Problem set: fitting a nanobody to a mixed helix-and-strand face of a nucleotidyltransferase

The target is a nucleotidyltransferase from Bacillota, and the binder is a nanobody, a single antibody domain that makes contact mainly through three loops, CDR1 to CDR3. The site poses a mixed chemical problem. One helical stretch carries acidic, basic and amide side chains close together, so a binder needs charges of the right sign in the right places. Beside it, a strand near the end of the chain offers greasy side chains and exposed backbone, which call for nonpolar surface and hydrogen bonds. How can one small set of loops serve both?

Every effect reported below rests on how a structure prediction model scores the interface. The structures are computed too, and nothing here is measured.

Target sequence: MDNREISERINRFVESVIPEYNPEKIVLYGSYAKGTNNENSDIDIAIIVDEVKGSFLEKEARLYKIRRNIDSNIEPILIEKNSDRSGFLNHILSYGQILFSR
Starting binder sequence: QVQLQESGGGLVQAGGSLRLSCAAAGRTDDISTMGWFRQAPGKEREFVGTMNLRDGSTYYADSVKGRFIISRDNAKNTVYLQMNSLKPEDTAVYYCAARAPGDFRYVSDQYWGQGTQVTVSS

Co-folded model of the target and the binder:
């Protein structure tokens, strides 16, 4: 799978997420963002929202349904921007690639 | 690589209708979605609606569902936003947006027009 095909699949995922989640940012992180990925690497994508309305578990599970018809290597995570107590959000933003920002 | 030009904004009475147009020029074959965002004074830019150019499917923010309709011409270089039953709360600068897959480091290309003012008076 070449870089154009991977980019197309990532873009399709991002386009599907935007209307459902109204995210502030969507960020590629992990090995794909660092350029250390291989054929077995997950495509790590963070969806950063102001707040999750309703069930967090259901909203996160919905991201897996969205990726199912696009690329099963996409590994989405849902983050509320004001709930980053572990510092994980700040860490991925320090090196991640912005896929969408409103 | 992609230039977007909005038109059709203006002043309209509450309850009225307005149709915005967005023409795309340049490398338009790569565009996968086109859509609309808006920004009211003192607020952040917010999603209004998009159309997937591959299959024609559309998506809308809850605040505009049933009132706003996105369509396109057969050439697929122009999208429209038909705004019906306009409210003063719809007053904003409306931006056309387009997205395309990126070629380098998997970053998607995101393009914005200059914006067109829509003012809805009560």
């Amino acid at each position: 799978m070449d870089n154009r095909e991977i980019s197309e699949r990532i873009n399709r995922f991002v386009e599907s997420v935007i209307p459902e989640y109204n995210p502030e940012k969507i960020v590629l992180y992990g090995s794909y963002a660092k350029g250390t990925n291989n054929e077995n690497s997950d495509i790590d994508i963070a969806i950063i929202v102001d707040e999750v309305k309703g069930s967090f578990l259901e909203k996160e599970a919905r991201l897996y349904k969205i990726r199912r018809n696009i690329d099963s290597n996409i590994e989405p995570i849902l983050i509320e921007k004001n709930s980053d107590r572990s510092g994980f959000l700040n860490h991925i933003l320090s090196y991640g690639q912005i896929l969408f920002s409103r | 690589q992609v230039q977007l030009q909005e038109s059709g904004g203006g002043l309209v009475q509450a309850g009225g209708s307005l149709r915005l147009s967005c023409a795309a020029a340049g490398r338009t074959d790569d565009i996968s979605t086109m859509g609309w965002f808006r920004q009211a004074p003192g607020k952040e830019r917010e999603f209004v609606g998009t159309m997937n150019l591959r299959d024609g499917s559309t998506y809308y923010a809850d605040s505009v569902k049933g009132r706003f309709i996105i369509s396109r011409d057969n050439a697929k270089n122009t999208v429209y936003l038909q705004m019906n039953s306009l409210k003063p709360e719809d007053t904003a600068v409306y931006y056309c947006a387009a997205r395309a897959p990126g070629d380098f480091r998997y970053v998607s290309d995101q393009y914005w027009g200059q914006g067109t003012q829509v003012t809805v008076s009560s």

Residues are numbered sequentially along each chain, not by an antibody scheme. In the starting model, the binder's Arg54 (CDR2) forms salt bridges with the target's Glu8 and Glu15, and its framework Glu44 pairs with the target's Arg102. Binder Phe37 and Phe47 cover the target's Phe100, Ile18 and Pro19. CDR3 reaches both the helix and the strand. Each design below is compared with the best design so far, which at first is this one.

What do P101Q, G102A and S108L, all in CDR3, do together to the binder's affinity for the target?

Prediction: they lower it, so the start is kept. Before the change, Pro101 touches the target's Glu8 and Asn11, the backbone of Gly102 hydrogen-bonds to Ser7, and Ser108 hydrogen-bonds to Asn11. The model cannot place the new interface reliably, so the contacts don't show which mutation is at fault. One plausible factor is that leucine cannot replace serine's side-chain hydrogen bond.

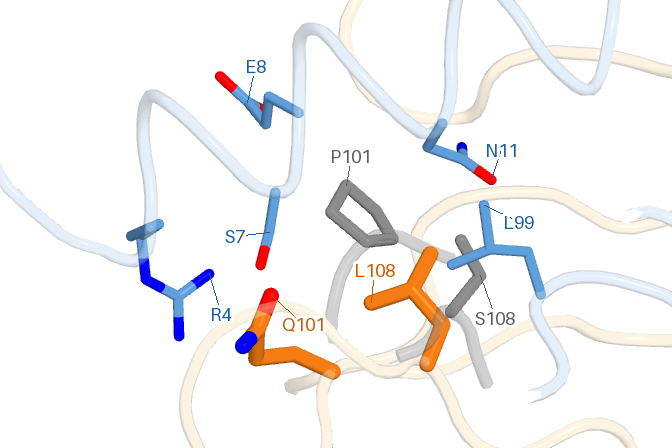
Close-up of P101Q and S108L, with old side chains in gray, new ones in orange and the target's Arg4, Ser7, Glu8, Asn11 and Leu99 in blue. The close-ups each come from a single predicted structure, whose polar contacts are dashed; only those that persist from model to model count as bonds in the text.

Is the set S32Y and T33S in CDR1 with R99W in CDR3 harmful or helpful to the complex with the target?

Prediction: harmful, and the start stays in place. Ser32 hydrogen-bonds to the target's Asn11 and Glu15, Thr33 rests against Glu15, and Arg99 hydrogen-bonds to Asn11 and to the backbone of Leu99. The variant's own contacts are too uncertain to read. R99W does remove a positive charge near an acidic helix, which may contribute, but the three mutations cannot be separated here.

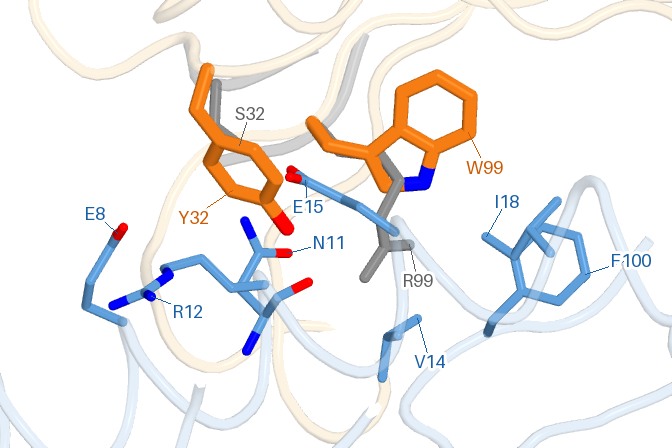
Close-up of S32Y and R99W, the variant laid onto the earlier design's pose, with the target's Glu8, Asn11, Arg12, Val14, Glu15, Ile18 and Phe100.

Is F104G, in CDR3, tolerated without loss of affinity?

Prediction: yes, and affinity even improves, so F104G is carried forward. Neither Phe104 nor Gly104 has a steady contact with the target. The one recorded gain lies elsewhere: the binder's Asp30 (CDR1) now forms a salt bridge with the target's Arg4. That pairing of opposite charges may account for the improvement, though the contacts don't explain how a change at position 104 brings it about.

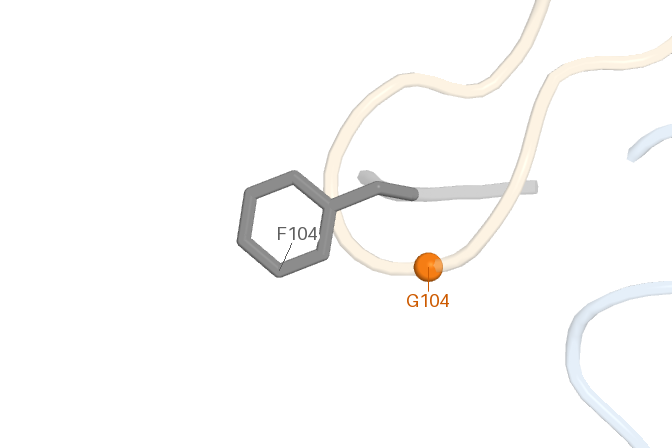
Close-up of F104G, where no target residue is close enough to be drawn.

Would S32Y, made alone in CDR1, disrupt binding to the target?

Prediction: yes, binding is weakened, and the F104G design remains the best so far. Ser32 hydrogen-bonds to the target's Asn11 and Glu15. Tyr32 keeps the bond to Asn11 and adds contact with it, but gives up Glu15. Thr33 and Arg99 pick up Glu15 instead, by a hydrogen bond and a salt bridge. Against these gains, Asp30 loses its salt bridge with Arg4, and that lost charge pairing may be what costs the design.

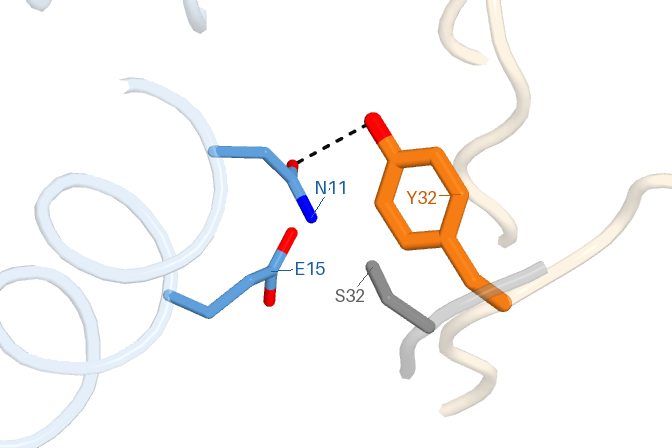
Close-up of S32Y with the target's Asn11 and Glu15.

How does the variant carrying R99W, R105P and S108L, all in CDR3, compare with the best design so far in its affinity for the target?

Prediction: it falls far short, and nothing is carried forward. Arg99 had hydrogen bonds to the target's Asn11 and the backbone of Leu99, plus contact with Val14. The backbone of Arg105 hydrogen-bonded to Gln97, and Ser108 touched Asn11. None of the replacements can be placed with confidence. The set removes two positive charges and a polar side chain at once, a possible reason for the drop, but no single mutation can be blamed.

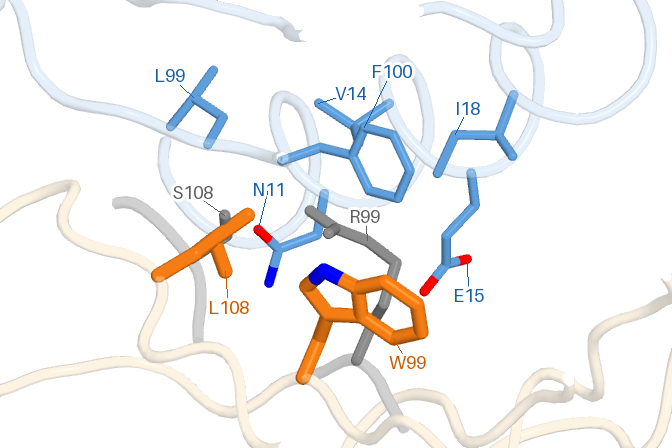
Close-up of R99W and S108L with the target's Asn11, Val14, Glu15, Ile18, Leu99 and Phe100.

Does Y59W, in CDR2, enhance binding of the binder to the target?

Prediction: no, it reduces binding greatly, so Tyr59 is kept. Tyr59 sits against the target's Pro19, at the end of the helical stretch. Tryptophan is also aromatic but bulkier, so a poor fit in this spot is a reasonable guess. It remains a guess, because the model gives no reliable placement for Trp59.

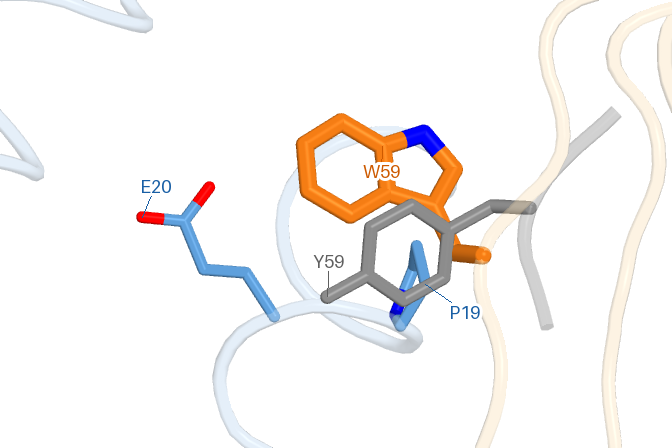
Close-up of Y59W with the target's Pro19 and Glu20.

What does the combination of S32Y in CDR1 with R99W and S108L in CDR3 do to the binder's affinity for the target?

Prediction: it raises it by a large margin, and all three mutations are carried forward. Tyr32 now touches the target's Ser7, Glu8 and Asn11, with hydrogen bonds to Ser7 and to the backbone of Glu8. Trp99 trades Arg99's contacts with Asn11 and Val14 for Ile18 and Phe100, while keeping a hydrogen bond to the backbone of Leu99. Leu108 touches Asn11 and Leu99. Nearby, Thr33 and Asn52 hydrogen-bond to Glu15. The likely gain is nonpolar surface meeting nonpolar surface, but credit belongs to the set. S32Y alone is predicted to hurt in the previous background.

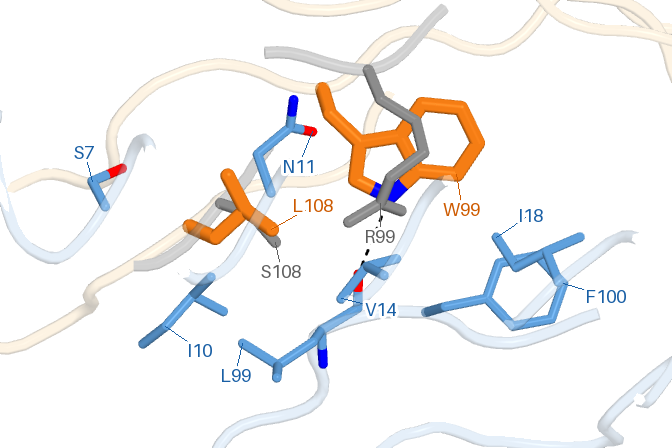
Close-up of R99W and S108L with the target's Ser7, Ile10, Asn11, Val14, Ile18, Leu99 and Phe100.

Is the set S57I in CDR2 with R105P and Y106F in CDR3 harmful or helpful to the complex with the target?

Prediction: helpful, and all three mutations join the best design so far. The contacts change little. Ile57 only grazes the target's Arg12, where Ser57 had no steady contact. Pro105 keeps the backbone hydrogen bond to Gln97, and Phe106 stays against Gln97 as Tyr106 did. Val107 even loses its contact with Ile10. These contacts don't explain the gain, nor do they show which mutation supplies it.

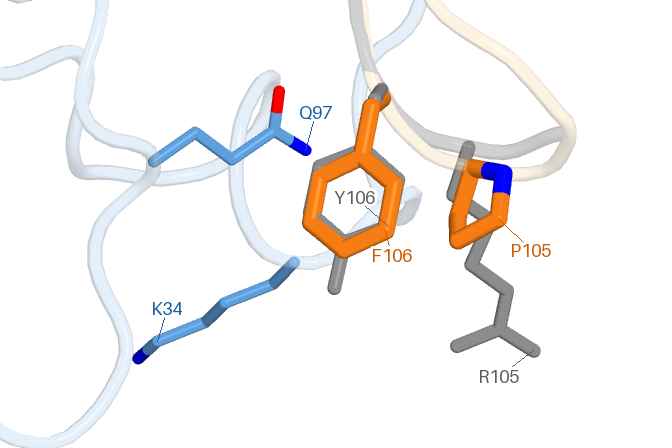
Close-up of R105P and Y106F with the target's Lys34 and Gln97.

Is the CDR3 set F106Y, L108K and Q110M tolerated without loss of affinity?

Prediction: no, affinity is largely lost, and the best design so far is unchanged. The binder is modelled in a different pose. Tyr106 now lies among the target's Asn11, Val14, Glu15, Ile18, Leu99 and Phe100, while Lys108 has moved to Gln97. Gln110 had touched Phe100 and hydrogen-bonded to the backbone of Ser101, whereas Met110 meets Ala33. A charged lysine is a poor substitute for leucine beside Leu99, which may help dislodge the old pose, though the three mutations are not separated.

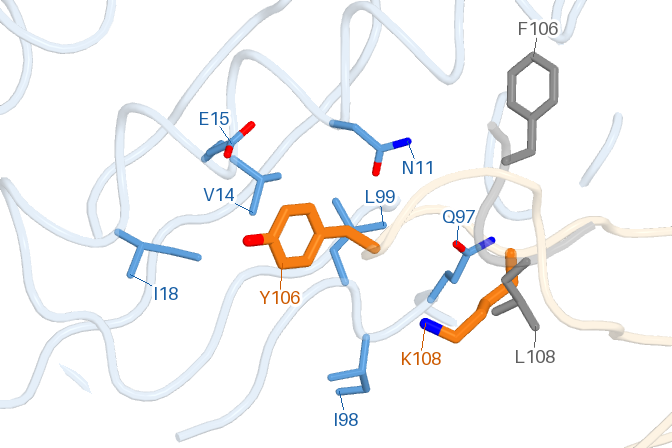
Close-up of F106Y and L108K, the old binder laid onto the new pose, with the target's Asn11, Val14, Glu15, Ile18, Gln97, Ile98 and Leu99.

Would Y32H, a single mutation in CDR1, disrupt binding to the target?

Prediction: yes, severely, so Tyr32 stays. Tyr32 touches the target's Ser7, Glu8 and Asn11 and hydrogen-bonds to Ser7, while His32 reaches only Glu8. The damage spreads: Asp30 loses its salt bridge with Arg4, Trp99 leaves Ile18, and Pro101 leaves Arg4. Pro105 and Phe106 gain contacts with Asn3 and Ile6 that don't make up for this. Histidine's smaller side chain probably cannot cover the same surface.

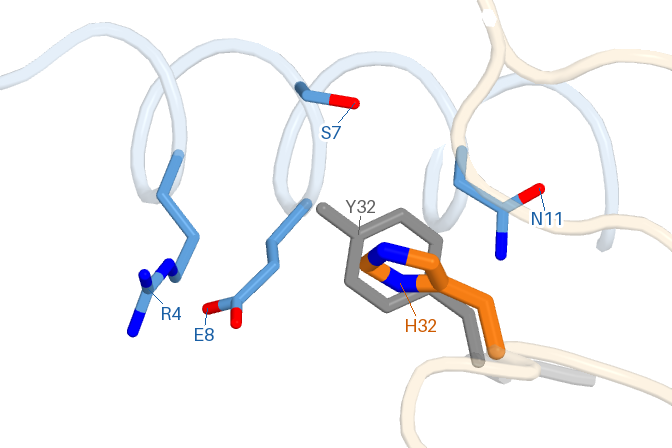
Close-up of Y32H with the target's Arg4, Ser7, Glu8 and Asn11.

How does the variant with R54Y in CDR2 and P101W and L108N in CDR3 compare with the best design so far in its affinity for the target?

Prediction: it falls far short, and none of the three is kept. Arg54 had a salt bridge with the target's Glu8, but Tyr54 merely brushes Arg4. Trp101 gains ground, touching Ser7 and Glu8 as well as Arg4. Asn108 swaps Leu108's contacts with Asn11 and Leu99 for a hydrogen bond to the backbone of Leu99. Asp30 also loses Arg4, and Tyr32 loses Ser7. The loss of two charge pairs probably matters, although the mutations cannot be judged one by one.

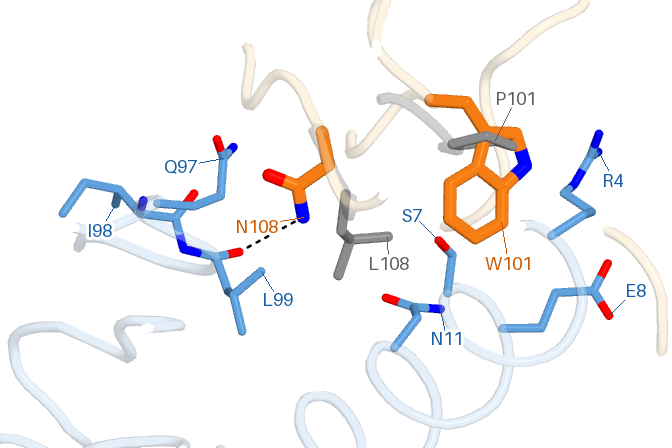
Close-up of P101W and L108N with the target's Arg4, Ser7, Glu8, Asn11, Gln97, Ile98 and Leu99.

Does I57M, in CDR2, enhance binding of the binder to the target?

Prediction: no, binding is essentially unaltered, and Ile57 is retained. Both side chains only skim the target's Arg12, and the one other recorded change is added contact between Asp30 and Arg4. Exchanging one nonpolar side chain for another at the rim probably changes little.

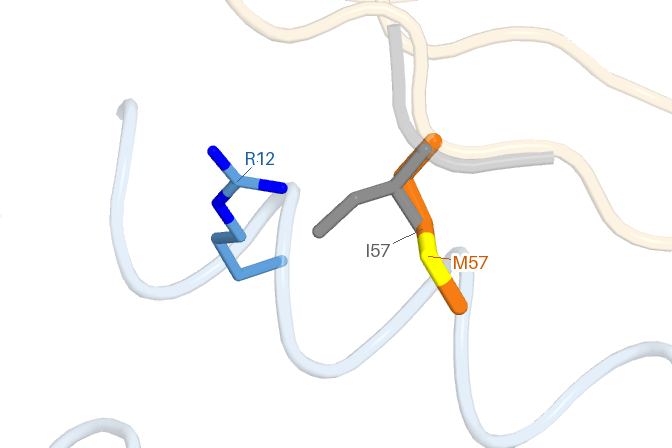
Close-up of I57M with the target's Arg12.

What do D30A in CDR1 and D55R and Y59G in CDR2 do together to the binder's affinity for the target?

Prediction: they lower it greatly, so all three original residues remain. Asp30 pairs with the target's Arg4 and Asp55 with Arg12. Tyr59 touches Glu15, Ser16 and Pro19 and hydrogen-bonds to Ser16. The variant's interface is not reliably placed. Still, D30A removes one charge partner and D55R sets positive against positive, a likely source of trouble, with Tyr59's ring lost as well. Their shares are unknown.

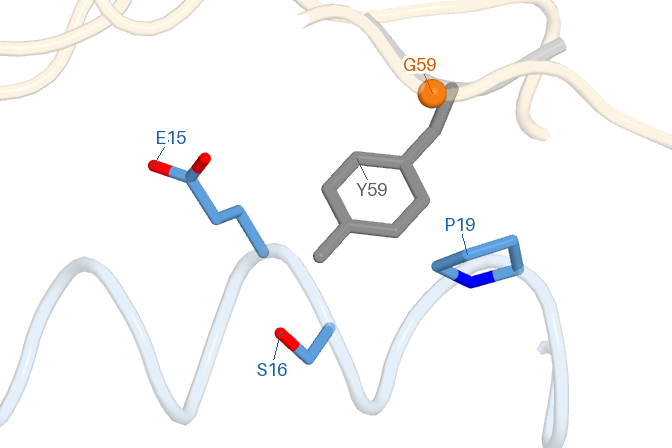
Close-up of Y59G with the target's Glu15, Ser16 and Pro19.

Is the set D30G in CDR1 with N52F and D55L in CDR2 harmful or helpful to the complex with the target?

Prediction: harmful, by a large margin, and the best design so far stands. Gly30 has no steady contact in place of the salt bridge with the target's Arg4. Asn52 had a hydrogen bond to Glu15, whereas Phe52 lies against Leu99 and Phe100. Leu55 touches Glu15 rather than pairing with Arg12. The whole pose shifts. The loss of both aspartates' charges is a reasonable suspect, but N52F may share the blame.

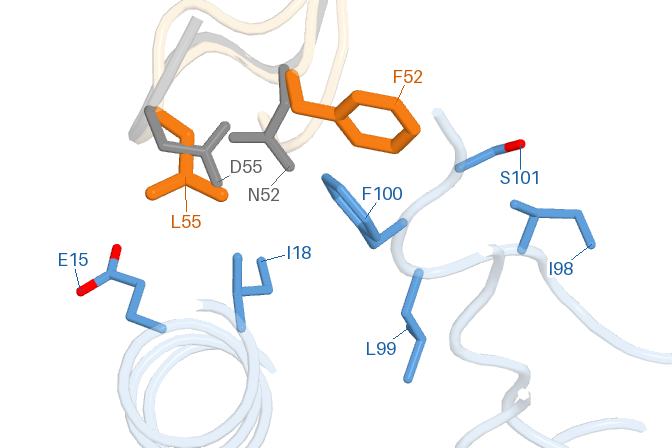
Close-up of N52F and D55L, the old binder laid onto the new pose, with the target's Glu15, Ile18, Ile98, Leu99, Phe100 and Ser101.

Is the set Y32S in CDR1, N52L in CDR2 and L108F in CDR3 tolerated without loss of affinity?

Prediction: no, much of it is lost, and the set is dropped. Tyr32 covers the target's Ser7, Glu8 and Asn11, Asn52 hydrogen-bonds to Glu15, and Leu108 touches Asn11 and Leu99. The replacements have no dependable placement. Serine is far smaller than tyrosine, and leucine cannot make asparagine's side-chain hydrogen bond. Either could contribute, and the part played by L108F is unclear.

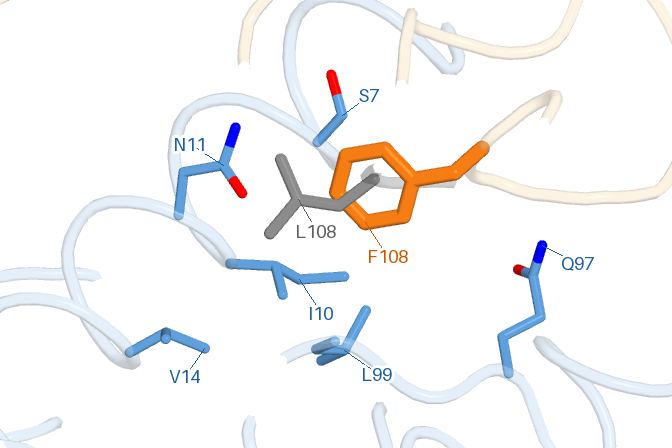
Close-up of L108F with the target's Ser7, Ile10, Asn11, Val14, Gln97 and Leu99.

Would D55N, a single mutation in CDR2, disrupt binding to the target?

Prediction: yes, strongly, so Asp55 is kept. Asp55 forms a salt bridge with the target's Arg12. Asparagine is nearly the same size but carries no charge, so the lost charge pairing is the likeliest reason. The variant's own contacts are too uncertain to confirm it.

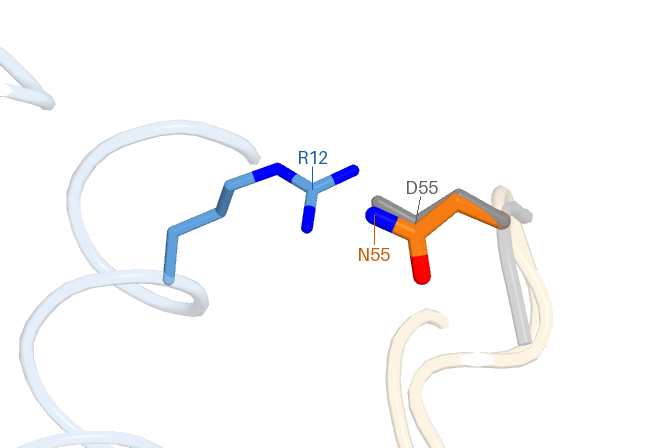
Close-up of D55N, the variant laid onto the earlier design's pose, with the target's Arg12.

How does the variant with T33D in CDR1, N52Y in CDR2 and P101V in CDR3 compare with the best design so far in its affinity for the target?

Prediction: it falls far short, and the best design so far is untouched. Thr33 hydrogen-bonds to the target's Asn11 and Glu15, Asn52 hydrogen-bonds to Glu15, and Pro101 touches Arg4. No replacement is confidently placed. T33D brings a negative charge toward the negative Glu15, which probably repels it, but the other two mutations may also do harm.

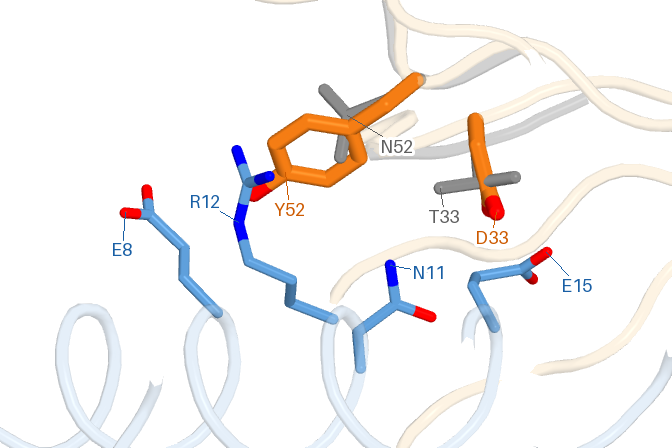
Close-up of T33D and N52Y with the target's Glu8, Asn11, Arg12 and Glu15.

Does the variant with Y32W in CDR1 and W99I and V107L in CDR3 enhance binding of the binder to the target?

Prediction: no, it reduces binding greatly, and its mutations are not kept. Trp32 still touches the target's Ser7, Glu8 and Asn11 and adds Arg4, but the hydrogen bond to Ser7 is gone. Ile99 only skims Asn11 and Val14, where Trp99 lay against Ile18 and Phe100 and bonded to the backbone of Leu99. Leu107 keeps its backbone hydrogen bonds to Ser7 and Gln97. Losing Trp99's broad aromatic surface may weigh most, though the set doesn't prove it.

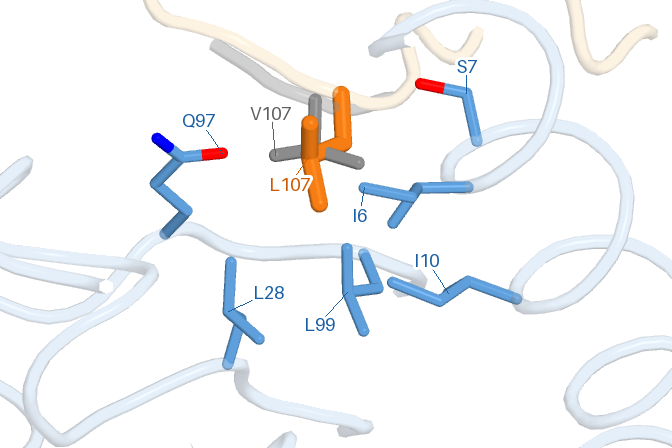
Close-up of V107L with the target's Ile6, Ser7, Ile10, Leu28, Gln97 and Leu99.

The overall best is therefore the design completed by S57I, R105P and Y106F, on top of F104G and the set S32Y, R99W and S108L. It is predicted to bind far better than the start.

Best binder sequence: QVQLQESGGGLVQAGGSLRLSCAAAGRTDDIYTMGWFRQAPGKEREFVGTMNLRDGITYYADSVKGRFIISRDNAKNTVYLQMNSLKPEDTAVYYCAAWAPGDGPFVLDQYWGQGTQVTVSS

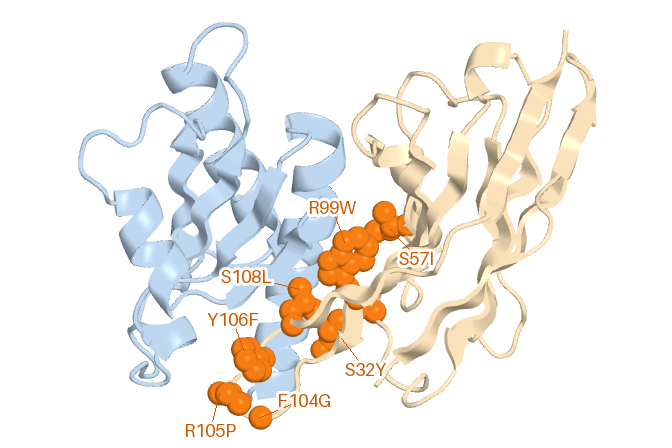
The whole final complex, with the target in pale blue, the binder in pale orange and the side chains that differ from the start as orange spheres.

What does this target want from a binder? The predictions favor charges matched to the helix. Position 55 needs a negative side chain facing the target's Arg12: even D55N alone is costly, and D55R and D55L appear only in losing sets. Asp30 facing Arg4 and Arg54 facing Glu8 follow the same logic, but were changed only alongside other mutations. Near Glu15, the polar Thr33 and Asn52 look suitable, and added negative charge is best avoided, again with that doubt.

The predictions also favor a cooperating patch of Tyr32, Trp99 and Leu108 across the helix and the greasy strand. These residues should be treated as a set, since S32Y alone lowers predicted affinity in the earlier background, and R99W and S108L also occur in losing combinations. Once the patch is in place, Tyr32 should not become histidine. Lysine, asparagine and phenylalanine at 108, and isoleucine at 99, appear only in losing sets.

Position 59 favors tyrosine over the bulkier tryptophan. Position 57 accepts isoleucine or methionine equally, so little seems to be at stake there. In CDR3, the backbone bonds of 105 and 107 to Gln97 and the side chain of Gln110 near Phe100 and Ser101 are worth preserving. Framework Phe37, Phe47, Trp112 and Glu44 also contact the target, but no design tests them, so keeping them is the cautious choice.